Biochemist: The target is a rhodanese-related sulfurtransferase from Marinobacter, possibly just one domain of it. Its sequence is MEQVITKKVQPEQVHERVAAGAVLVDVREHDYYSRFHLPEAINISVRAINLQAPDVLTDRDQEIICYCNGGTRGPRAAKALMELGYRNVAVLDGGLRRSMSMFEGQ

The starting minibinder, 78 residues long, is QLSAEEADKLPPAELVRVGDEINRSLGADKYSAPSMPARARAVREELGISQRTFDKGFDALDQREDEIEQAKERRERQ

The two are predicted to dock like this:
């Protein structure tokens, strides 16, 4: 069995990474994205990556941070992007769920 | 209201429904809310659910959506 280790970005790092030029990509289906999404995120669903990512994410060296609701689809999306030649792909650890609960009580 | 202990007893279908309710509430015109954690707290309070139920519902929805997407991909490849 081949194991793929996907780079993870913690929720508290996201603002800094986006300010430095990372692109935040919501990999959920568009219906969920249009209901609610993280600020500054664009939407490319996992199944649309092969068709849409080359036209939207034109810089293969730009950091790309993928997220979904929790963490199931992010790694799949990251693998698809890496197979297309994107060299700096990460997943938001814990997805939307952790981003929303990260600062509770602090 | 569902306690953290009661979240452990919810069947998967109910957790998915909770996750969908969370996503719907997050999408209701509340984008003027101060922060993401504050918005999530407001949603938990509106739905009367604990943090544990919130987490389990979000995860269950994510898993169900991934299964649906993979099934669609298999049909499109046939």

What is the site like?

Structural biologist: It is mostly helical, with some loops, and mixes hydrophobic target residues such as F36, L96 and M100 with arginines such as R35, R47, R73 and R97. Every structure here is computed, and each effect on binding reflects a model's assessment of the interface, not a measurement. The starting binder has no reliably predicted position on the target.

Biochemist: Take the binder with N to K at position 23, in helix 2, and A to L at position 40, in helix 3.

Structural biologist: The calculation disfavors this variant. Its placement is just as uncertain, so contacts cannot explain why.

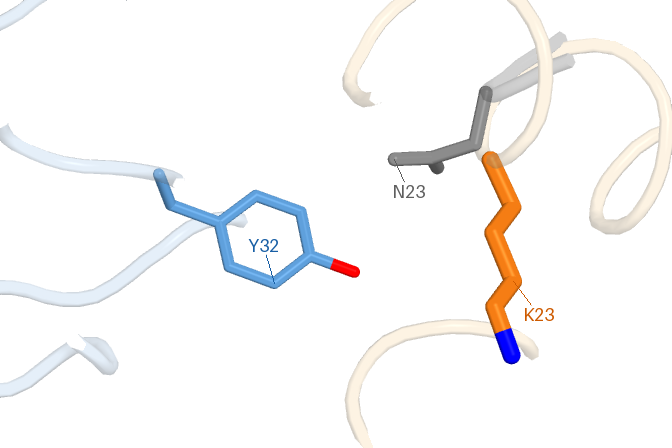
N to K at position 23 near target Y32, with the old binder overlaid on the new pose, the old side chain gray, the new one orange and the target blue. The close-ups each come from a single predicted structure, whose polar contacts are dashed; the text counts only contacts that most of the models share.

Biochemist: What about R to Y at position 39 and A to I at position 40, both in helix 3?

Structural biologist: They are predicted to destabilize the complex. Again, no dependable binding mode emerges, and the starting design remains the current lead.

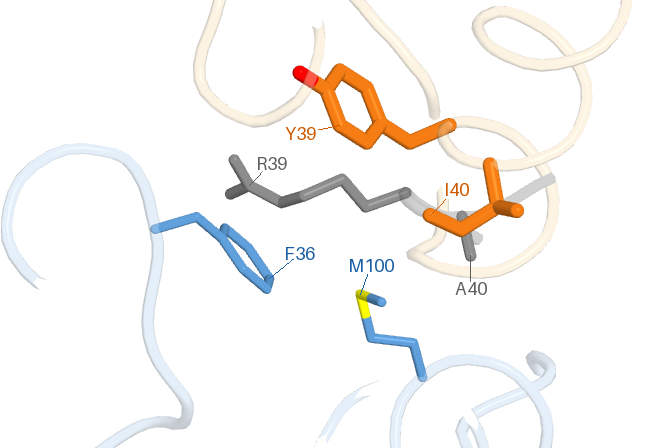
R to Y at position 39 and A to I at position 40, with target F36 and M100.

Biochemist: And L to M at position 26, in helix 2, with E to F at position 73, in helix 4?

Structural biologist: This pair is predicted to stabilize the complex and becomes the current lead. The binder now has a defined position, with M26 against target F36 and M100, while F73 makes no consistent contact. Flexible, nonpolar methionine plausibly suits that patch, though neither substitution appears alone.

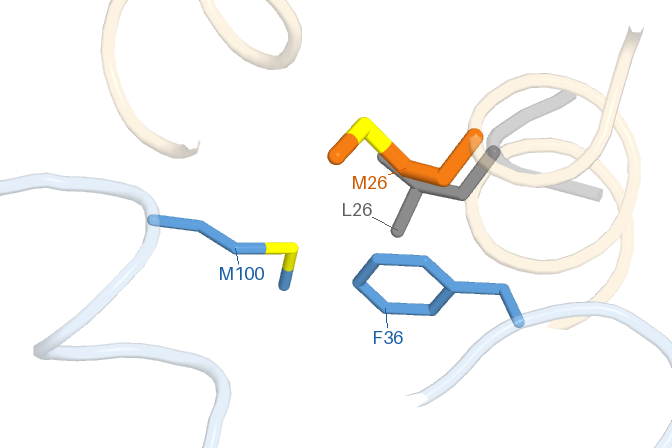
L to M at position 26, with target F36 and M100.

Biochemist: Next, N to S at position 23 and D to N at position 59, in helix 4?

Structural biologist: The calculation favors them, and both carry forward. Binder residue 23 trades a hydrogen bond to target R28 and contacts with Y32 and F36 for a hydrogen bond to R35. Residue 59 goes from a salt bridge to a hydrogen bond with target R97. Despite some lost packing elsewhere, the gain may come from new polar links: binder D20, D62 and E65 to target R35, R73 and N69, respectively.

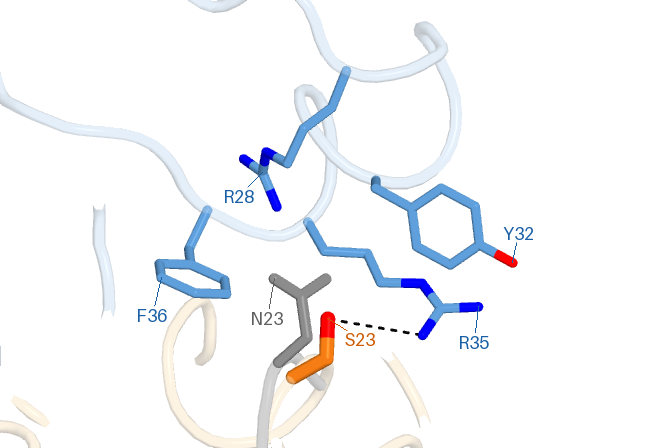
N to S at position 23, with target R28, Y32, R35 and F36.

Biochemist: How about S to I at position 23 with D to E at position 62, in helix 4?

Structural biologist: That variant is disfavored. I23 rests against target Y32 and R35 but lacks serine's hydrogen-bonding hydroxyl. The longer E62 keeps the salt bridge to target R73 and reaches the backbone of N69 and T72, while binder E65 loses its hydrogen bond to N69 and F58 leaves target F36. The new contacts apparently do not repay those losses.

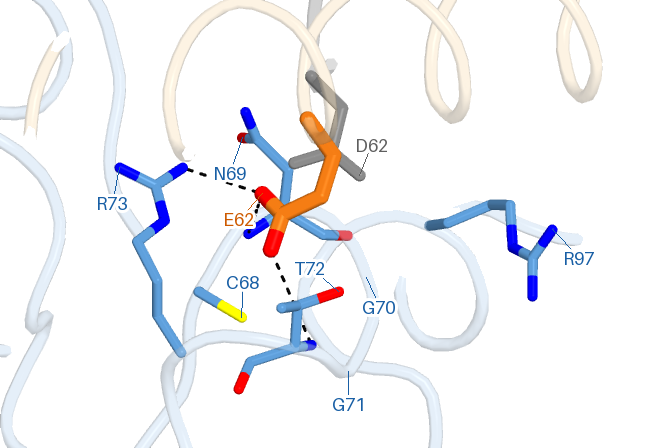
D to E at position 62, with target C68, N69, T72 and R73.

Biochemist: Staying in helix 4, E to G at position 65 and E to Q at position 69?

Structural biologist: The predicted effect is destabilizing. Binder E65 lay against target Y32, hydrogen-bonded to N69 and formed a salt bridge with R73; glycine only grazes R73 and tends to weaken helices. Neutral Q69 gives up a salt bridge to target R76. Removing two acids from an arginine-rich surface is the likely cost.

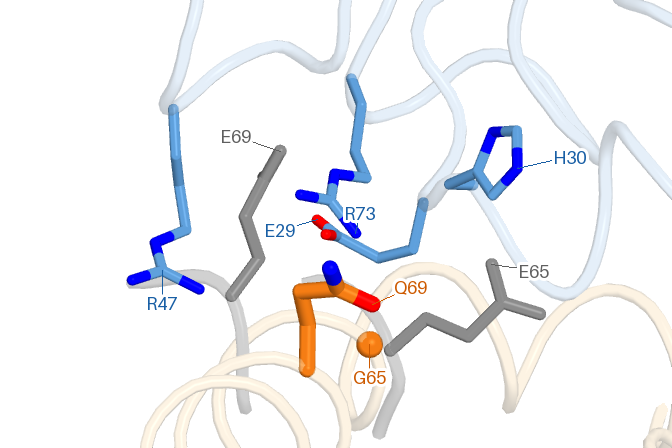
E to G at position 65 and E to Q at position 69, with target E29, R47 and R73 and the old binder overlaid on the new pose.

Biochemist: What of M to P at position 36, in helix 3, and N to D at position 59?

Structural biologist: These are disfavored by the calculation. Binder M36 nestled against target F36 and L38, whereas proline just brushes L38 and M100. D59 restores the salt bridge to target R97, so the lost hydrophobic contact is a plausible cause, though not an isolated one.

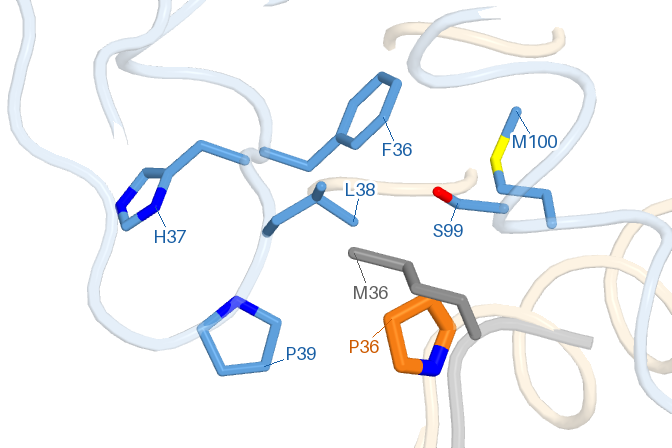
M to P at position 36, with target F36, L38 and M100.

Biochemist: And D to R at position 20, in helix 2, with P to E at position 37, in helix 3?

Structural biologist: Together they are predicted to destabilize the complex. The charge reversal removes a salt bridge to target R35. E37 keeps proline's contacts with target M100 and S101 and swaps M102 and E104 for F103, placing a charge in largely nonpolar surroundings. Either could hurt, and binder E65 also loses its polar links.

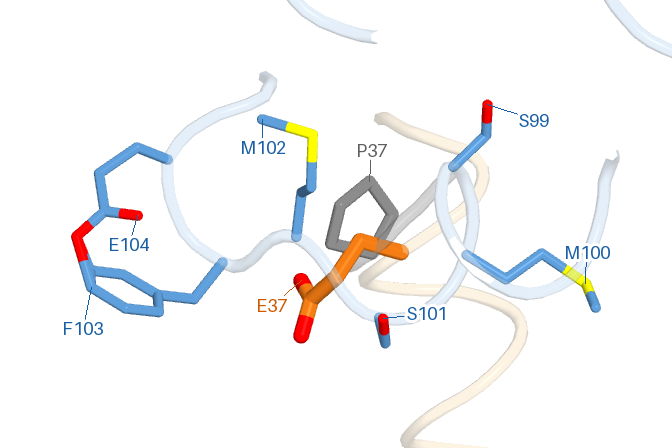
P to E at position 37, with target M100, S101, M102, F103 and E104.

Biochemist: Suppose helix 4 takes E to V at position 65 and D to W at position 66?

Structural biologist: The calculation disfavors that. V65 retains contact with target Y32 but cannot bond to N69 or R73. W66 lies against target R73 and R76, replacing a salt bridge to R76. These arginines seem to prefer acids to hydrophobic bulk.

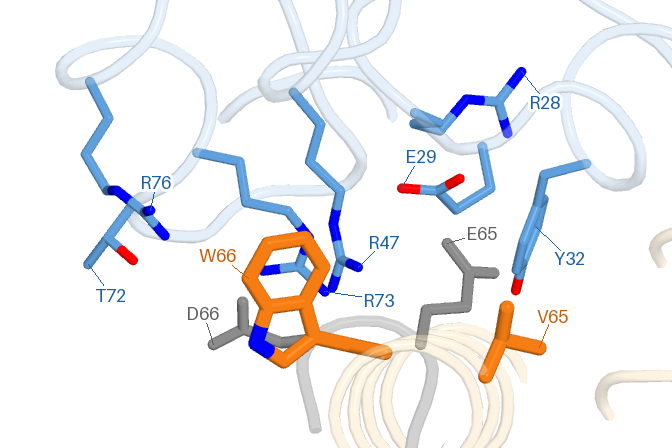
E to V at position 65 and D to W at position 66, with target Y32, R73 and R76.

Biochemist: Then R to K at position 41, in helix 3, and F to K at position 58, in helix 4?

Structural biologist: A large destabilization is predicted, and the binder's placement becomes unreliable. Its R41 formed a salt bridge with target E104, and its F58 sat among target F36, N69, L96, R97 and M100. Putting a positive charge in that mostly hydrophobic pocket is probably the more disruptive substitution.

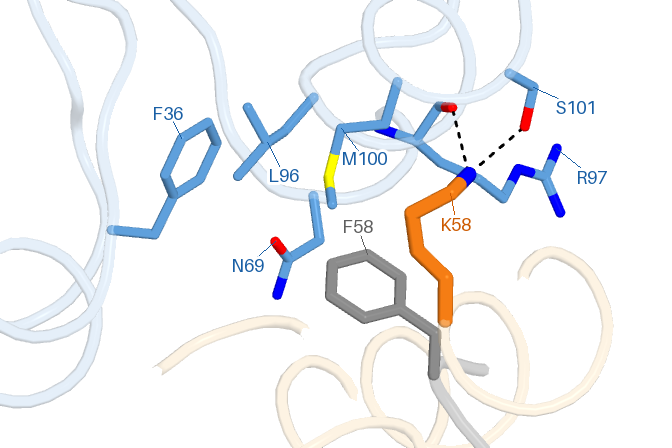
F to K at position 58, with target F36, N69, L96, R97 and M100.

Biochemist: What about V to A at position 16, in helix 2, D to S at position 29, in a loop, A to Y at position 38, in helix 3, and D to S at position 62?

Structural biologist: This set is favored and becomes the current lead. The first three new residues have no persistent target contact. S62 keeps the hydrogen bond to target N69 but loses the salt bridge to R73, which binder D66 now supplies. Binder P37 gains contact with target F103, and binder E69 no longer crowds the like-charged target E29. These shifts may help, but no single substitution can take the credit.

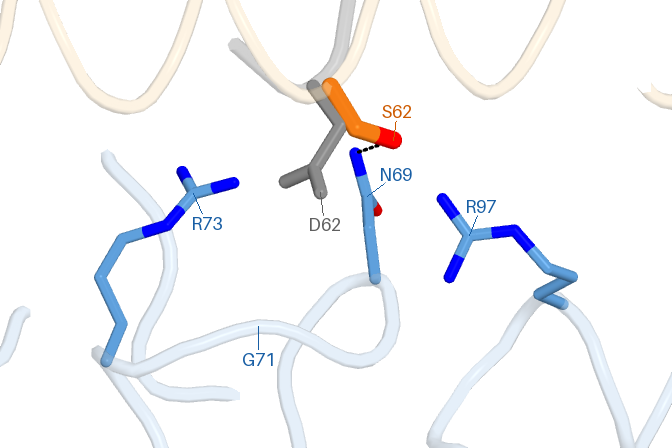
D to S at position 62, with target N69, R73 and R97.

Biochemist: Now R to Q at position 41 and R to M at position 44, in helix 3, plus N to T at position 59 and F to W at position 73?

Structural biologist: They are predicted to destabilize the complex. T59 preserves the hydrogen bond to target R97, W73 lies against target R47 as F73 now does, and residue 41 has no stable contact before or after. The visible loss, and a possible cause, is binder R44's salt bridge to target E104.

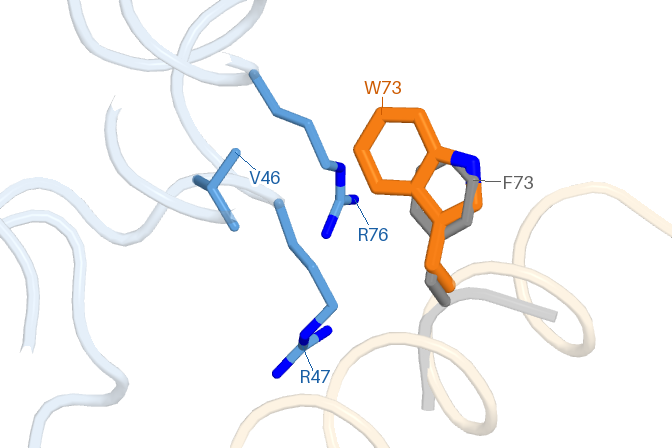
F to W at position 73, with target V46, R47 and R76.

Biochemist: And V to I at position 18, in helix 2, with P to L at position 34, in a loop?

Structural biologist: The calculation strongly favors this variant, making it the current lead. Neither position consistently touches the target before or after, so direct contacts do not explain it. Binder R24, E65 and E69 gain packing with target R35, R73 and E29, respectively, perhaps because the binder's own fold adjusts.

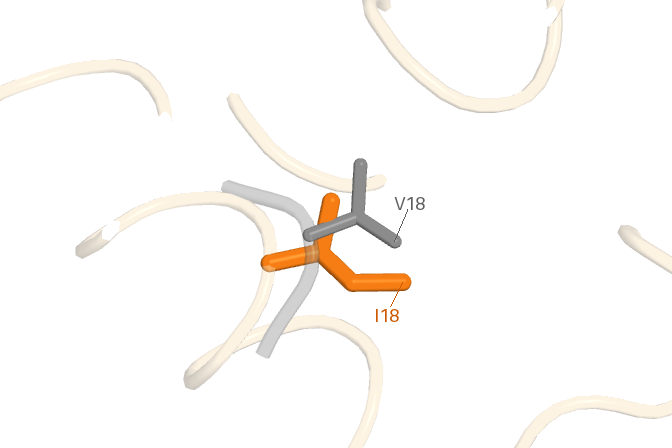
V to I at position 18, with no target residue close enough to draw.

Biochemist: Consider S to I at position 23 and M to P at position 26, with K to L at position 72 and E to A at position 76, both in helix 4.

Structural biologist: These are predicted to destabilize the complex greatly, leaving no trustworthy arrangement. The hydrogen bond to target R35 and the packing on F36 and M100 are at stake, as are binder K72's salt bridge to target E29 and binder E76's to target R47. Proline may also distort helix 2.

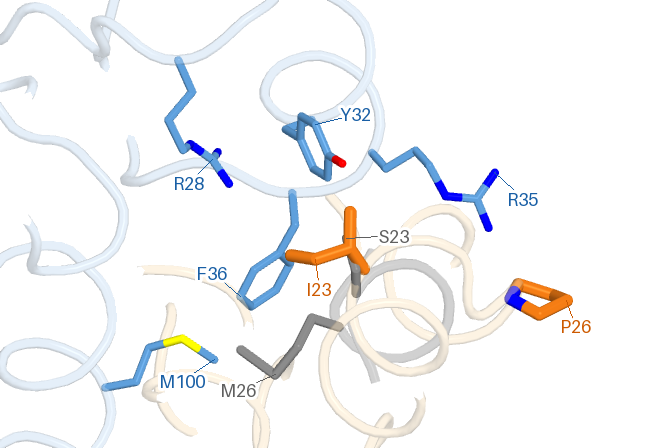
S to I at position 23 and M to P at position 26, with target R35, F36 and M100.

Biochemist: What about S to D at position 23 and R to Q at position 44, plus F to Y at position 54 and I to T at position 68, in helix 4?

Structural biologist: The variant is strongly disfavored and cannot be placed with confidence. In the current lead, S23 bonds to target R35, F54 contacts target M100, I68 skims target Y32 and R44 has no lasting contact. Adding polar groups at 54 and 68 might disturb packing, but the cause is unresolved.

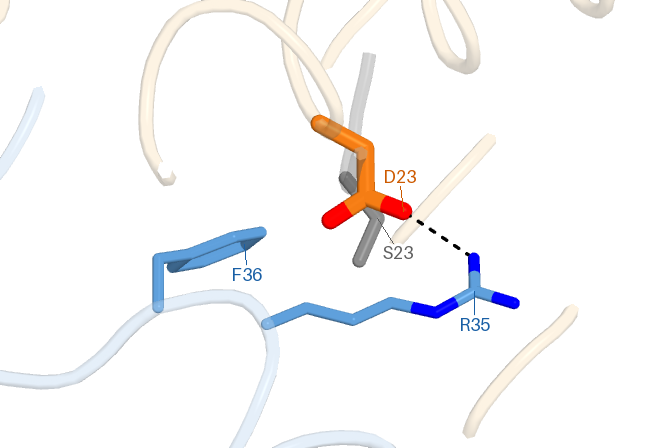
S to D at position 23, with target R35 and F36.

Biochemist: How do N to F at position 59 and E to Q at position 65 fare?

Structural biologist: They are predicted to destabilize the complex markedly, although the binder stays docked. F59 touches target R97 without asparagine's hydrogen bond. Q65 keeps its contacts with target Y32 and N69, but its salt bridge to R73 becomes a hydrogen bond. Weaker pairing with both arginines may be responsible.

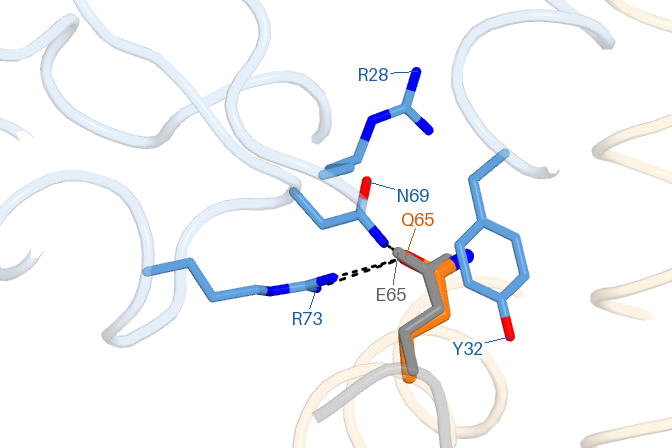
E to Q at position 65, with target Y32, N69 and R73.

Biochemist: And F to D at position 54 with F to E at position 58?

Structural biologist: The calculation heavily disfavors them, and the binding mode becomes uncertain. Both binder rings contacted target M100, with F58 also meeting F36 and L96. Burying acids there would be costly, which suggests that negative charge suits only the polar parts of this site.

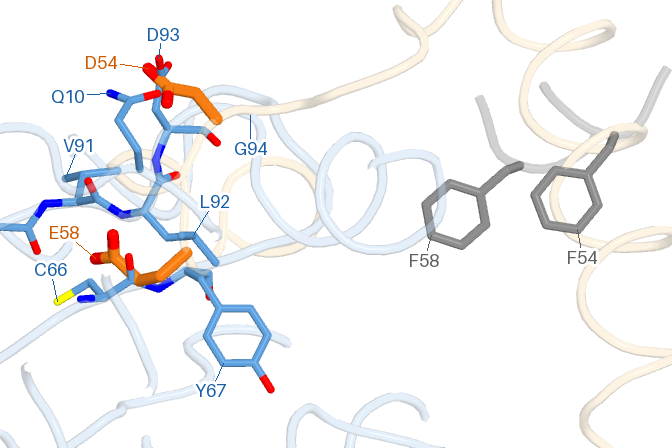
F to D at position 54 and F to E at position 58, overlaid on the earlier design's pose, with target residues including Y67, L92 and D93.

Biochemist: Which design comes out best overall?

Structural biologist: The one that gained I18 and L34, with a confidently modelled interface and far better predicted binding than the start. It also carries A16, S23, M26, S29, Y38, N59, S62 and F73: QLSAEEADKLPPAELARIGDEISRSMGASKYSALSMPYRARAVREELGISQRTFDKGFNALSQREDEIEQAKFRRERQ

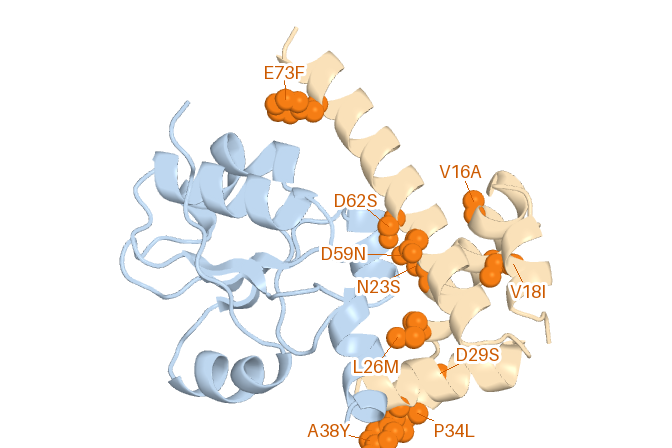
The final complex, with the target pale blue, the binder pale orange and side chains that differ from the start as orange spheres.

Biochemist: So what does this target want from a binder?

Structural biologist: The predictions favor a hydrophobic center, with binder F58, F54, M26, M36 and P37 covering the target patch around F36, L38 and M100. Around it, they favor acids facing target arginines: binder D20 to R35, E65 and D66 to R73, E69 to R76 and E76 to R47. Binder K72 pairs with target E29, and the small polar S23, N59 and S62 hydrogen-bond to target R35, R97 and N69, respectively.

They argue against charges at binder positions 54 and 58, proline at 26 or 36, and removing the acids at 20 and 65, though each inference comes from combined substitutions. Positions away from the interface, such as 18 and 34, also deserve attention, since that pair brings a large predicted gain without steady contact of its own.